Designing a nanobody against an actinomycete acyl carrier protein

The site on this acyl carrier protein from Actinomycetes posed a problem of mixed chemistry. Its largely helical surface set nonpolar side chains beside glutamates, and covering a greasy surface risks stripping water from the charges next to it.

Target sequence: MSSESSELDQLRAWVTSRAADLPPGGLTDDLPLLSGRHLTSLHIPELILLLERLRRRVIDVESLGAGDFRDVATIAARFLDTETEGAGT

Starting nanobody: QLQLVESGGGLVQAGGSMRLSCAASRNINNPYSGWHRQAPGKQRELVAKILLTYKEYADSVKGRFTISRDNTKNTVYLQMNSLKVEDTAVYYCAAHDFLDFRRYWGQGTQVTVSS

A model of the two together, with the target as the first chain:
Amino acid sequence: MSSESSELDQLRAWVTSRAADLPPGGLTDDLPLLSGRHLTSLHIPELILLLERLRRRVIDVESLGAGDFRDVATIAARFLDTETEGAGT
Amino acid sequence: QLQLVESGGGLVQAGGSMRLSCAASRNINNPYSGWHRQAPGKQRELVAKILLTYKEYADSVKGRFTISRDNTKNTVYLQMNSLKVEDTAVYYCAAHDFLDFRRYWGQGTQVTVSS
């Protein structure tokens, strides 16, 4: 229940709580976060620490570029696929 | 552009302490910052890094070195205690700026630990 898809849901909740000017339908996984000015570079350090907690593994910050944070789908694919204990169903 | 300036290096006897400073030319609000070192004939290695409140250290310095940050001065520090001759190196400050996702380096400061 709360632990199955919870990492991706926690990412979505975090982004929703920080993002500016979300569309009327809210956050979608393909919403451009940085280029759409919904998040700024000031949010990136906190996001990295969130992702490290969710994946239970450090992130090599030196290898990152802006494209790694393009949208929720990209973030999840890059950082959460191998650490998420998925819901299965 | 971001400039990083290290200071505080010099000669110290083994068992002594030293604090390095790395001042940034502008406020970059919670950067990913770190200290690296390069001893003669060796590759540059990570010593310590800080992101927000998260800190990480190389095994060889854990318990002896402390990284910290003063945002009001745009400065990152490396407090080095219980220094050993093997800590002798040029120490470099590094920072990543998340506005441009670029890594910036200082010019380095020499630390020499004498027995």
């Amino acid at each position: 229940m709360s632990s199955e898809s919870s990492e991706l849901d926690q990412l979505r909740a975090w982004v929703t709580s920080r993002a500016a000017d979300l569309p009327p339908g809210g956050l979608t996984d393909d919403l451009p976060l940085l280029s759409g000015r919904h998040l700024t570079s000031l949010h990136i350090p906190e996001l990295i620490l969130l992702l490290e907690r969710l994946r239970r593994r450090v992130i090599d910050v030196e290898s990152l570029g802006a494209g790694d944070f393009r949208d929720v789908a990209t973030i999840a694919a890059r950082f959460l696929d191998t650490e998420t204990e998925g819901a299965g169903t | 552009q971001l400039q990083l300036v290290e200071s505080g290096g010099g000669l110290v006897q083994a068992g002594g302490s030293m604090r390095l400073s790395c001042a940034a030319s502008r406020n970059i609000n919670n950067p990913y910052s770190g200290w690296h070192r390069q001893a003669p004939g060796k590759q540059r290695e990570l010593v310590a890094k800080i992101l927000l409140t998260y800190k990480e250290y190389a095994d060889s310095v854990k318990g002896r070195f402390t990284i910290s940050r003063d945002n009001t001065k745009n400065t990152v520090y490396l407090q080095m205690n219980s220094l050993k001759v093997e800590d002798t190196a040029v120490y470099y400050c590094a920072a990543h700026d998340f506005l441009d996702f670029r890594r910036y380096w200082g010019q380095g400061t020499q630390v020499t630990v004498s027995s």

All structures and outcomes here were computed rather than measured, so every statement about binding is a prediction. Numbering is sequential along each chain, with no antibody scheme applied.

Initially, the binder's CDR1 residues N29 and Y32 touched target L42 and V61, respectively. CDR2 lay against the target helix bearing P45 and L49, while CDR3 reached from target I44 to E62 and F69. Each variant was built from and compared with the reference, the best design so far.

1. The predicted effect of L51W with R103Y was much weaker binding. In the reference, binder L51 in CDR2 covered target P45, I48 and L49, and R103 in CDR3 formed a salt bridge with target E62. The variant could not be placed reliably, so neither mutation could be singled out.

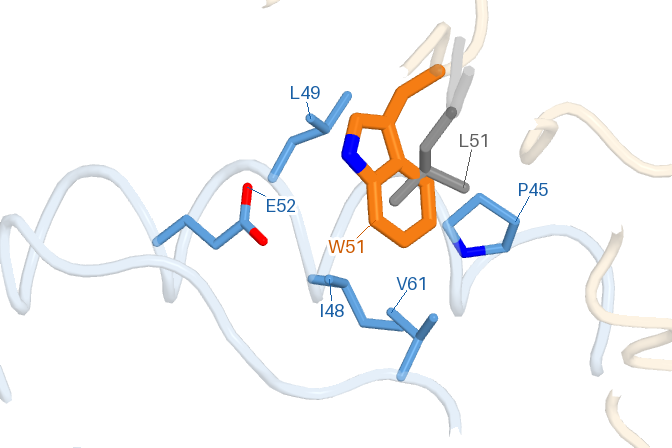
L51W beside target P45, I48 and L49, with the old side chain gray, the new one orange and target residues blue. Each close-up shows one of several predicted models, with close polar atoms joined by dashes; the description keeps to bonds found in a majority of the models.

2. For Y32I, the predicted outcome was a loss of affinity. The CDR1 tyrosine had rested against target V61, but isoleucine gave no dependable model of the complex. Being nonpolar was apparently not enough at this position.

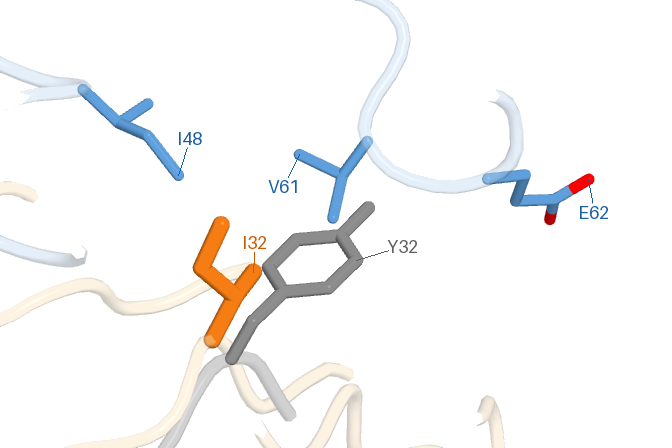
Y32I near target I48, V61 and E62.

3. The bottom line on Y32V with F98W was poorer predicted binding. Valine still touched target V61. In CDR3, tryptophan kept phenylalanine's contacts with target I44, P45 and I48, exchanging V61 for S41 and L64. The wider reach came with no net benefit, though either mutation could have been responsible.

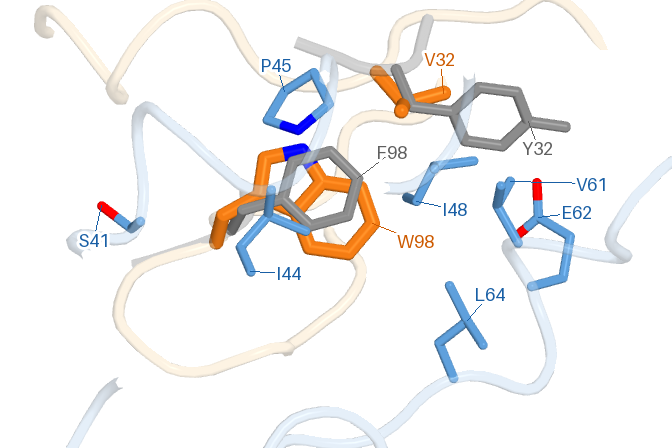
Y32V and F98W with target S41, I44, P45, I48, V61 and L64.

4. Under L99A with R103Q, modelled binding was better, and both CDR3 mutations entered the reference. Alanine, like leucine, only grazed target S41. Glutamine stayed against target E62, replacing the salt bridge with a hydrogen bond. Binder N30 gained contact with target P45, while binder H96 left E62. A neutral amide may have been cheaper to shield from water than arginine, but neither mutation was isolated.

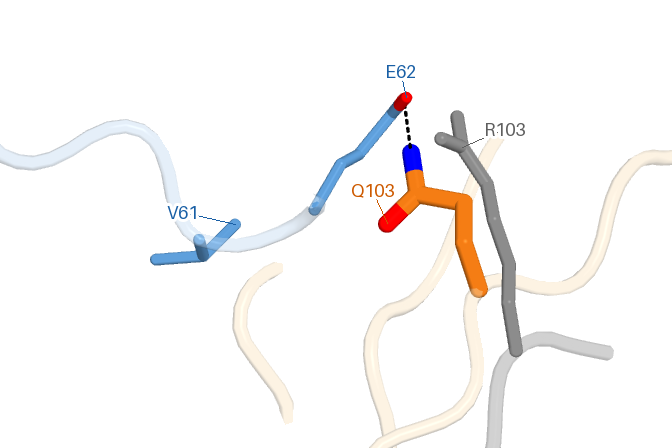
R103Q beside target V61 and E62.

5. The A99Q variant was predicted to bind about as tightly as the reference, which kept alanine. Both side chains merely brushed target S41, suggesting that this position contributed little to the interface.

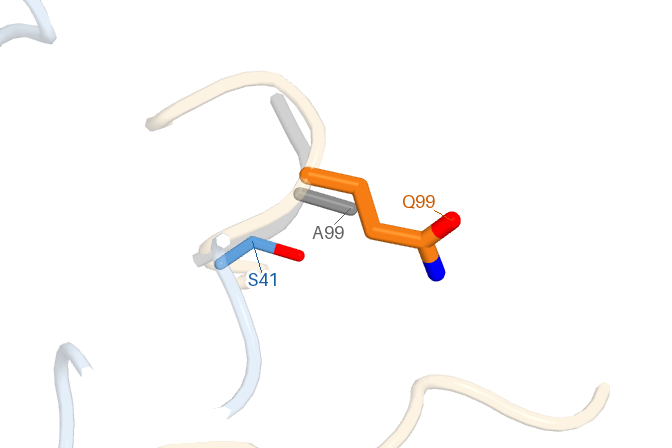
A99Q near target S41.

6. The expected effect of H96I was stronger binding, and the mutation was carried forward. In the reference, this CDR3 histidine touched target V61; isoleucine reached both V61 and E62. Its branched hydrocarbon plausibly suited valine and the carbon stem of glutamate better than a polar ring did.

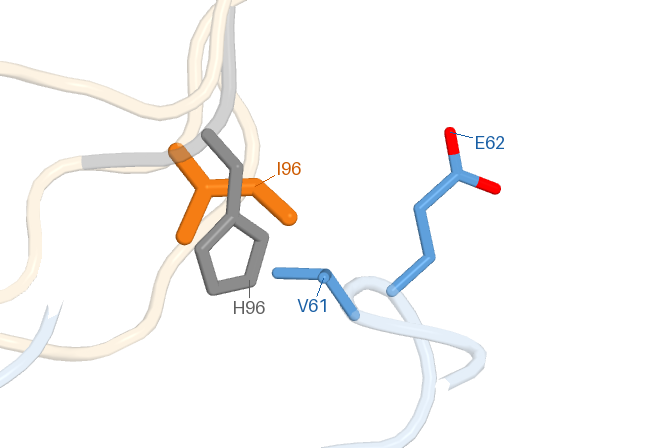
H96I beside target V61 and E62.

7. For Y32N with I96F, the prediction was essentially unchanged affinity, and neither was kept. Asparagine still met target V61, and phenylalanine met V61 and E62, while binder F101 lost target I44. The mutations might each have been harmless, or their effects might have cancelled.

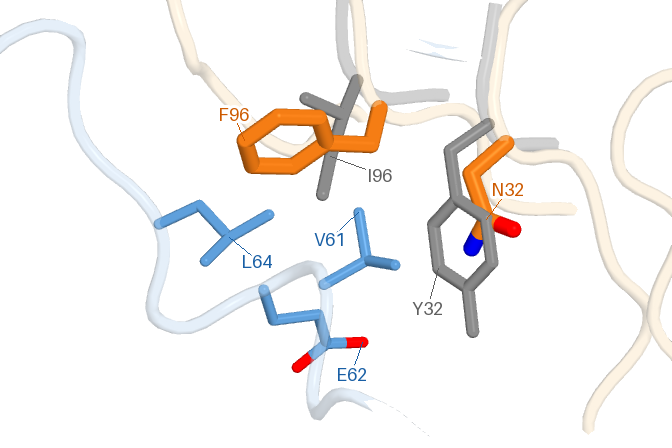
Y32N and I96F near target V61, E62 and L64.

8. Y54T with F98I came down to far poorer predicted binding. Binder Y54 in CDR2 had leaned on target L49, and F98 had spanned target I44, P45, I48 and V61. No trustworthy arrangement emerged for the variant. Losing the broad phenyl ring was a plausible cause, but the pairing left that unproven.

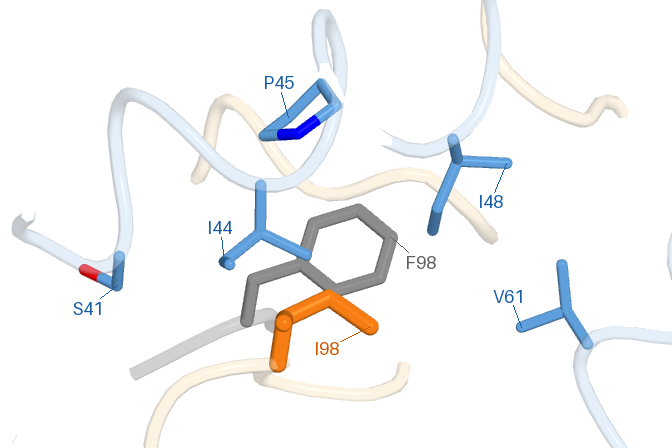
F98I among target I44, P45, I48 and V61.

9. With Y54S, computed binding was better, and this variant became the reference. Serine preserved the contact with target L49, so a large ring seemed unnecessary. Elsewhere, binder Y32 and framework residue H36 gained hydrogen bonds to target E62. The smaller side chain may have let the nanobody settle differently.

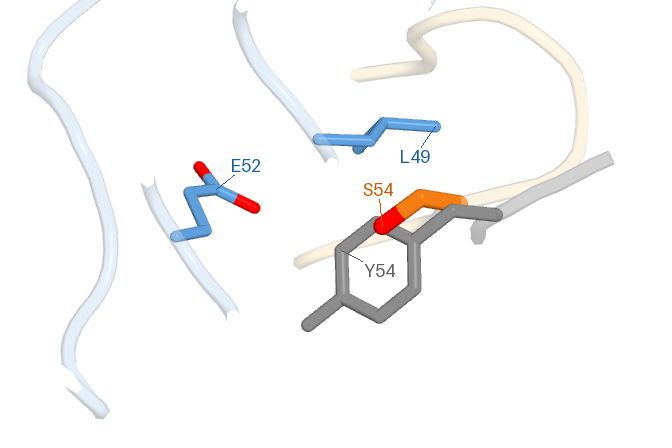
Y54S near target L49 and E52.

10. The modelled N30D complex was about as tight as the reference, so asparagine stayed. In CDR1, aspartate pressed against target P45, which asparagine had only skimmed. Binder Y32 lost contact with target E62, and both Y32 and H36 lost their hydrogen bonds to it. Either the new packing compensated or those bonds were worth little.

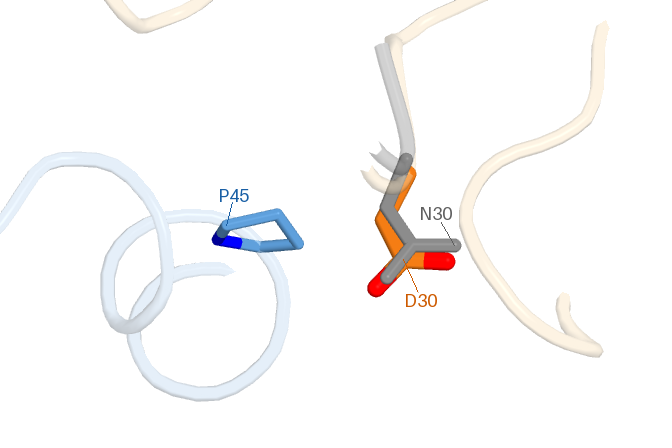
N30D beside target P45.

11. The predicted effect of Y32D was a large weakening of binding. Aspartate still touched target V61 but lost tyrosine's packing and hydrogen bond with E62. Since N30D had shed those interactions without penalty, a likelier explanation was the cost of placing a negative charge beside a valine and a glutamate.

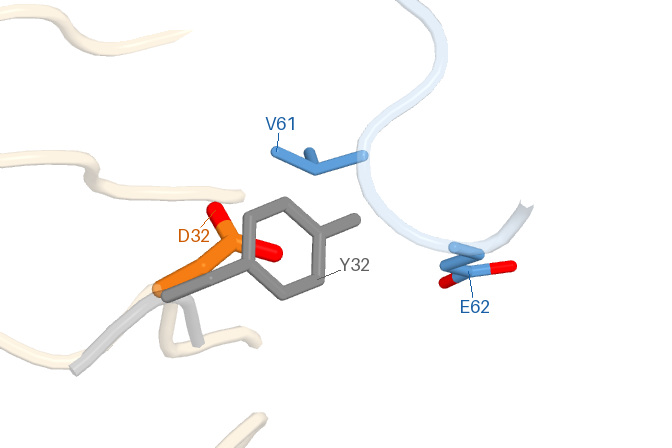
Y32D near target V61 and E62.

12. For I96W, the predicted outcome was reduced affinity. Tryptophan contacted target V61 and E62 as isoleucine had. Binder Y32 and H36 lost their hydrogen bonds to E62, while binder K49 gained a salt bridge with it. The bulky indole may have disturbed the local fit more than the new ion pair could repay.

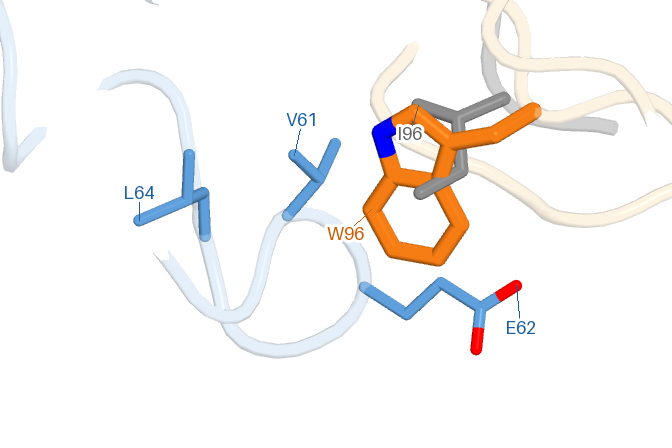
I96W with target V61, E62 and L64.

13. The bottom line on F98Q was much poorer expected binding. Phenylalanine had covered target I44, P45, I48 and V61, whereas the glutamine variant found no convincing placement. This single mutation suggested that a polar amide was a poor substitute against such a nonpolar patch.

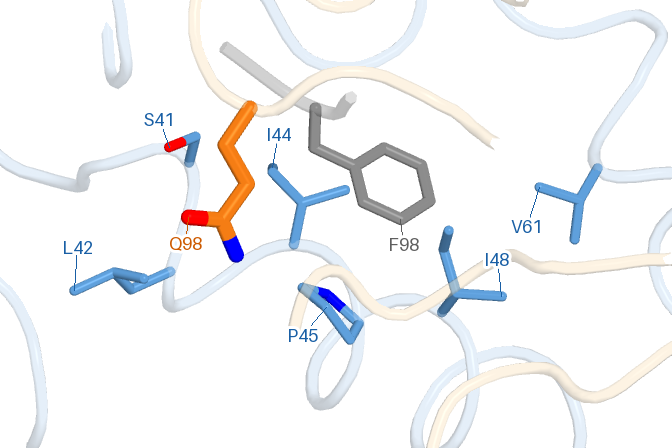
F98Q laid onto the earlier design's pose, with target I44, P45, I48 and V61.

14. Under L52Y, predicted binding was far worse. In CDR2, tyrosine retained leucine's contacts with target P45 and L49 but lost E46. Binder N29 and S54 also parted from target L42 and L49, respectively. New contacts appeared, including a salt bridge from binder K49 to target E52, suggesting that the larger ring forced a less favorable seating.

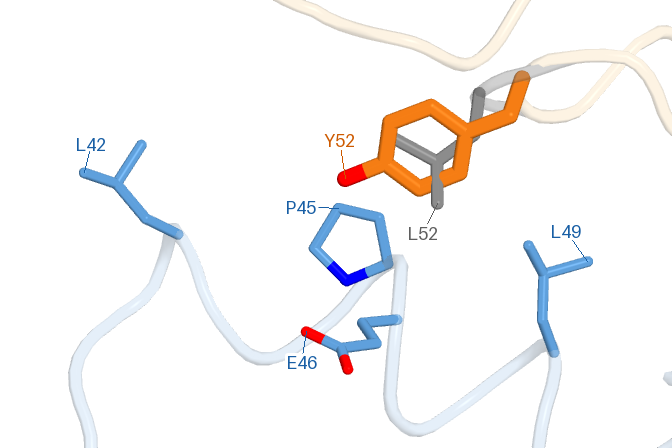
L52Y beside target L42, P45, E46 and L49.

15. The variant carrying N30I and Y32H was predicted to bind much less tightly than the reference. Isoleucine lost the glancing contact with target P45 and found no stable replacement; histidine kept target V61 but lost E62. Binder P31 reached target P45, while binder H36 lost its hydrogen bond and S54 left target L49. The two mutations' contributions could not be separated.

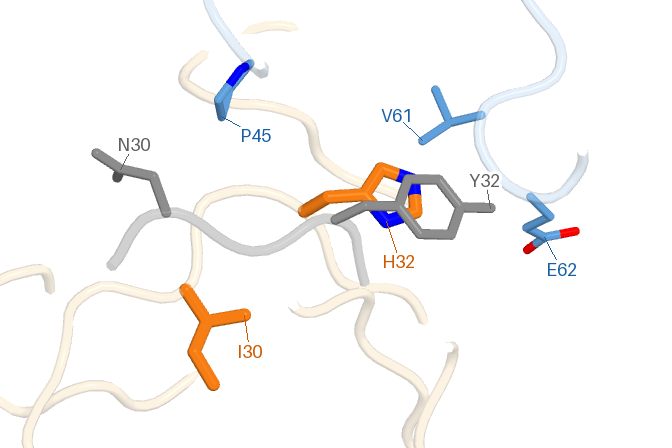
N30I and Y32H near target P45, V61 and E62.

16. The expected effect of L51W alone was weaker binding. Tryptophan kept target P45 and I48 but traded L49 for V61. Binder L52 and S54 lost target P45 and L49, respectively, and binder H36 lost its bond to target E62. The indole was probably too large to preserve the fit of CDR2 along the helix.

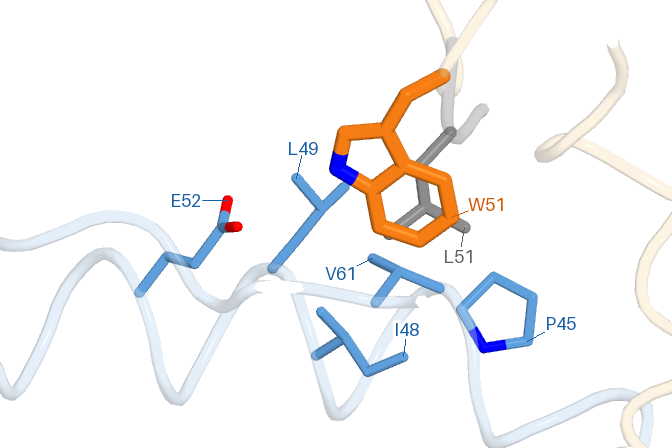
L51W among target P45, I48, L49 and V61.

17. For L51Y with F98S, the prediction was a large loss of affinity. The original side chains had shared target P45 and I48, and the variant's position was too uncertain to assign new contacts. The result agreed with earlier losses at both positions without showing which mattered more.

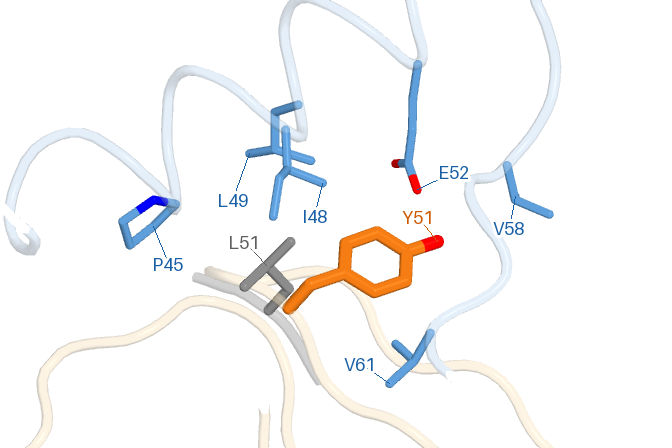
L51Y near target P45, I48, L49 and V61.

18. F101G came down to far poorer computed binding. This CDR3 phenylalanine had nestled among target I44, L64, G65, A66 and F69, whereas glycine made no lasting contact. Removing the ring presumably uncovered that nonpolar surface and may also have loosened the binder's loop.

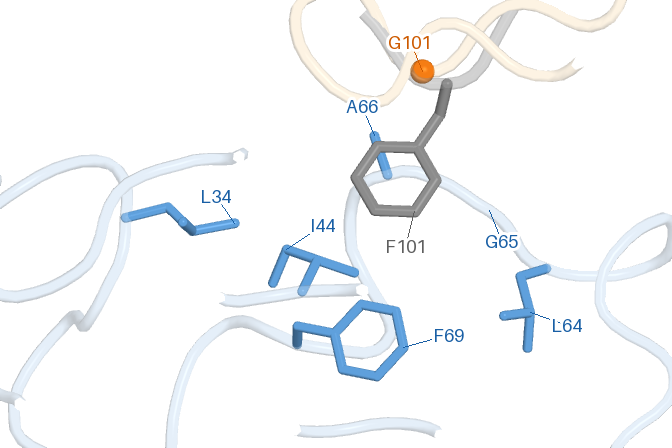
F101G with target I44, L64, G65, A66 and F69.

The best design overall was variant 9, which carried Y54S, H96I, L99A and R103Q. It had a confidently modelled interface and was predicted to bind far better than the starting nanobody.

Final sequence: QLQLVESGGGLVQAGGSMRLSCAASRNINNPYSGWHRQAPGKQRELVAKILLTSKEYADSVKGRFTISRDNTKNTVYLQMNSLKVEDTAVYYCAAIDFADFRQYWGQGTQVTVSS

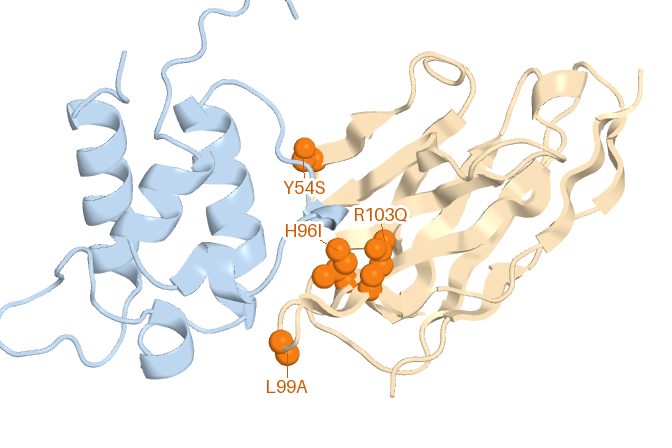
The whole final complex, with the target pale blue, the binder pale orange and the side chains changed from the start as orange spheres.

For this target, the predictions favored a nonpolar core built on binder F98, over target I44, P45, I48 and V61, and binder F101, against target I44, L64, G65, A66 and F69. Beside that core, leucines at binder positions 51 and 52 suited the helix better than the aromatic replacements tried. Isoleucine was preferred to histidine or tryptophan at 96, and a small serine to tyrosine at 54.

Around target E62, the favored design offered hydrogen bonds from binder Y32, H36 and Q103, although no single bond was shown to be essential and Q103 arrived together with A99. Binder positions 99 and 30 tolerated glutamine and aspartate, respectively. The predictions argued against removing either core phenyl ring, placing isoleucine or an acid at 32, or crowding positions 51, 52 and 96 with oversized rings, even when a new salt bridge appeared elsewhere.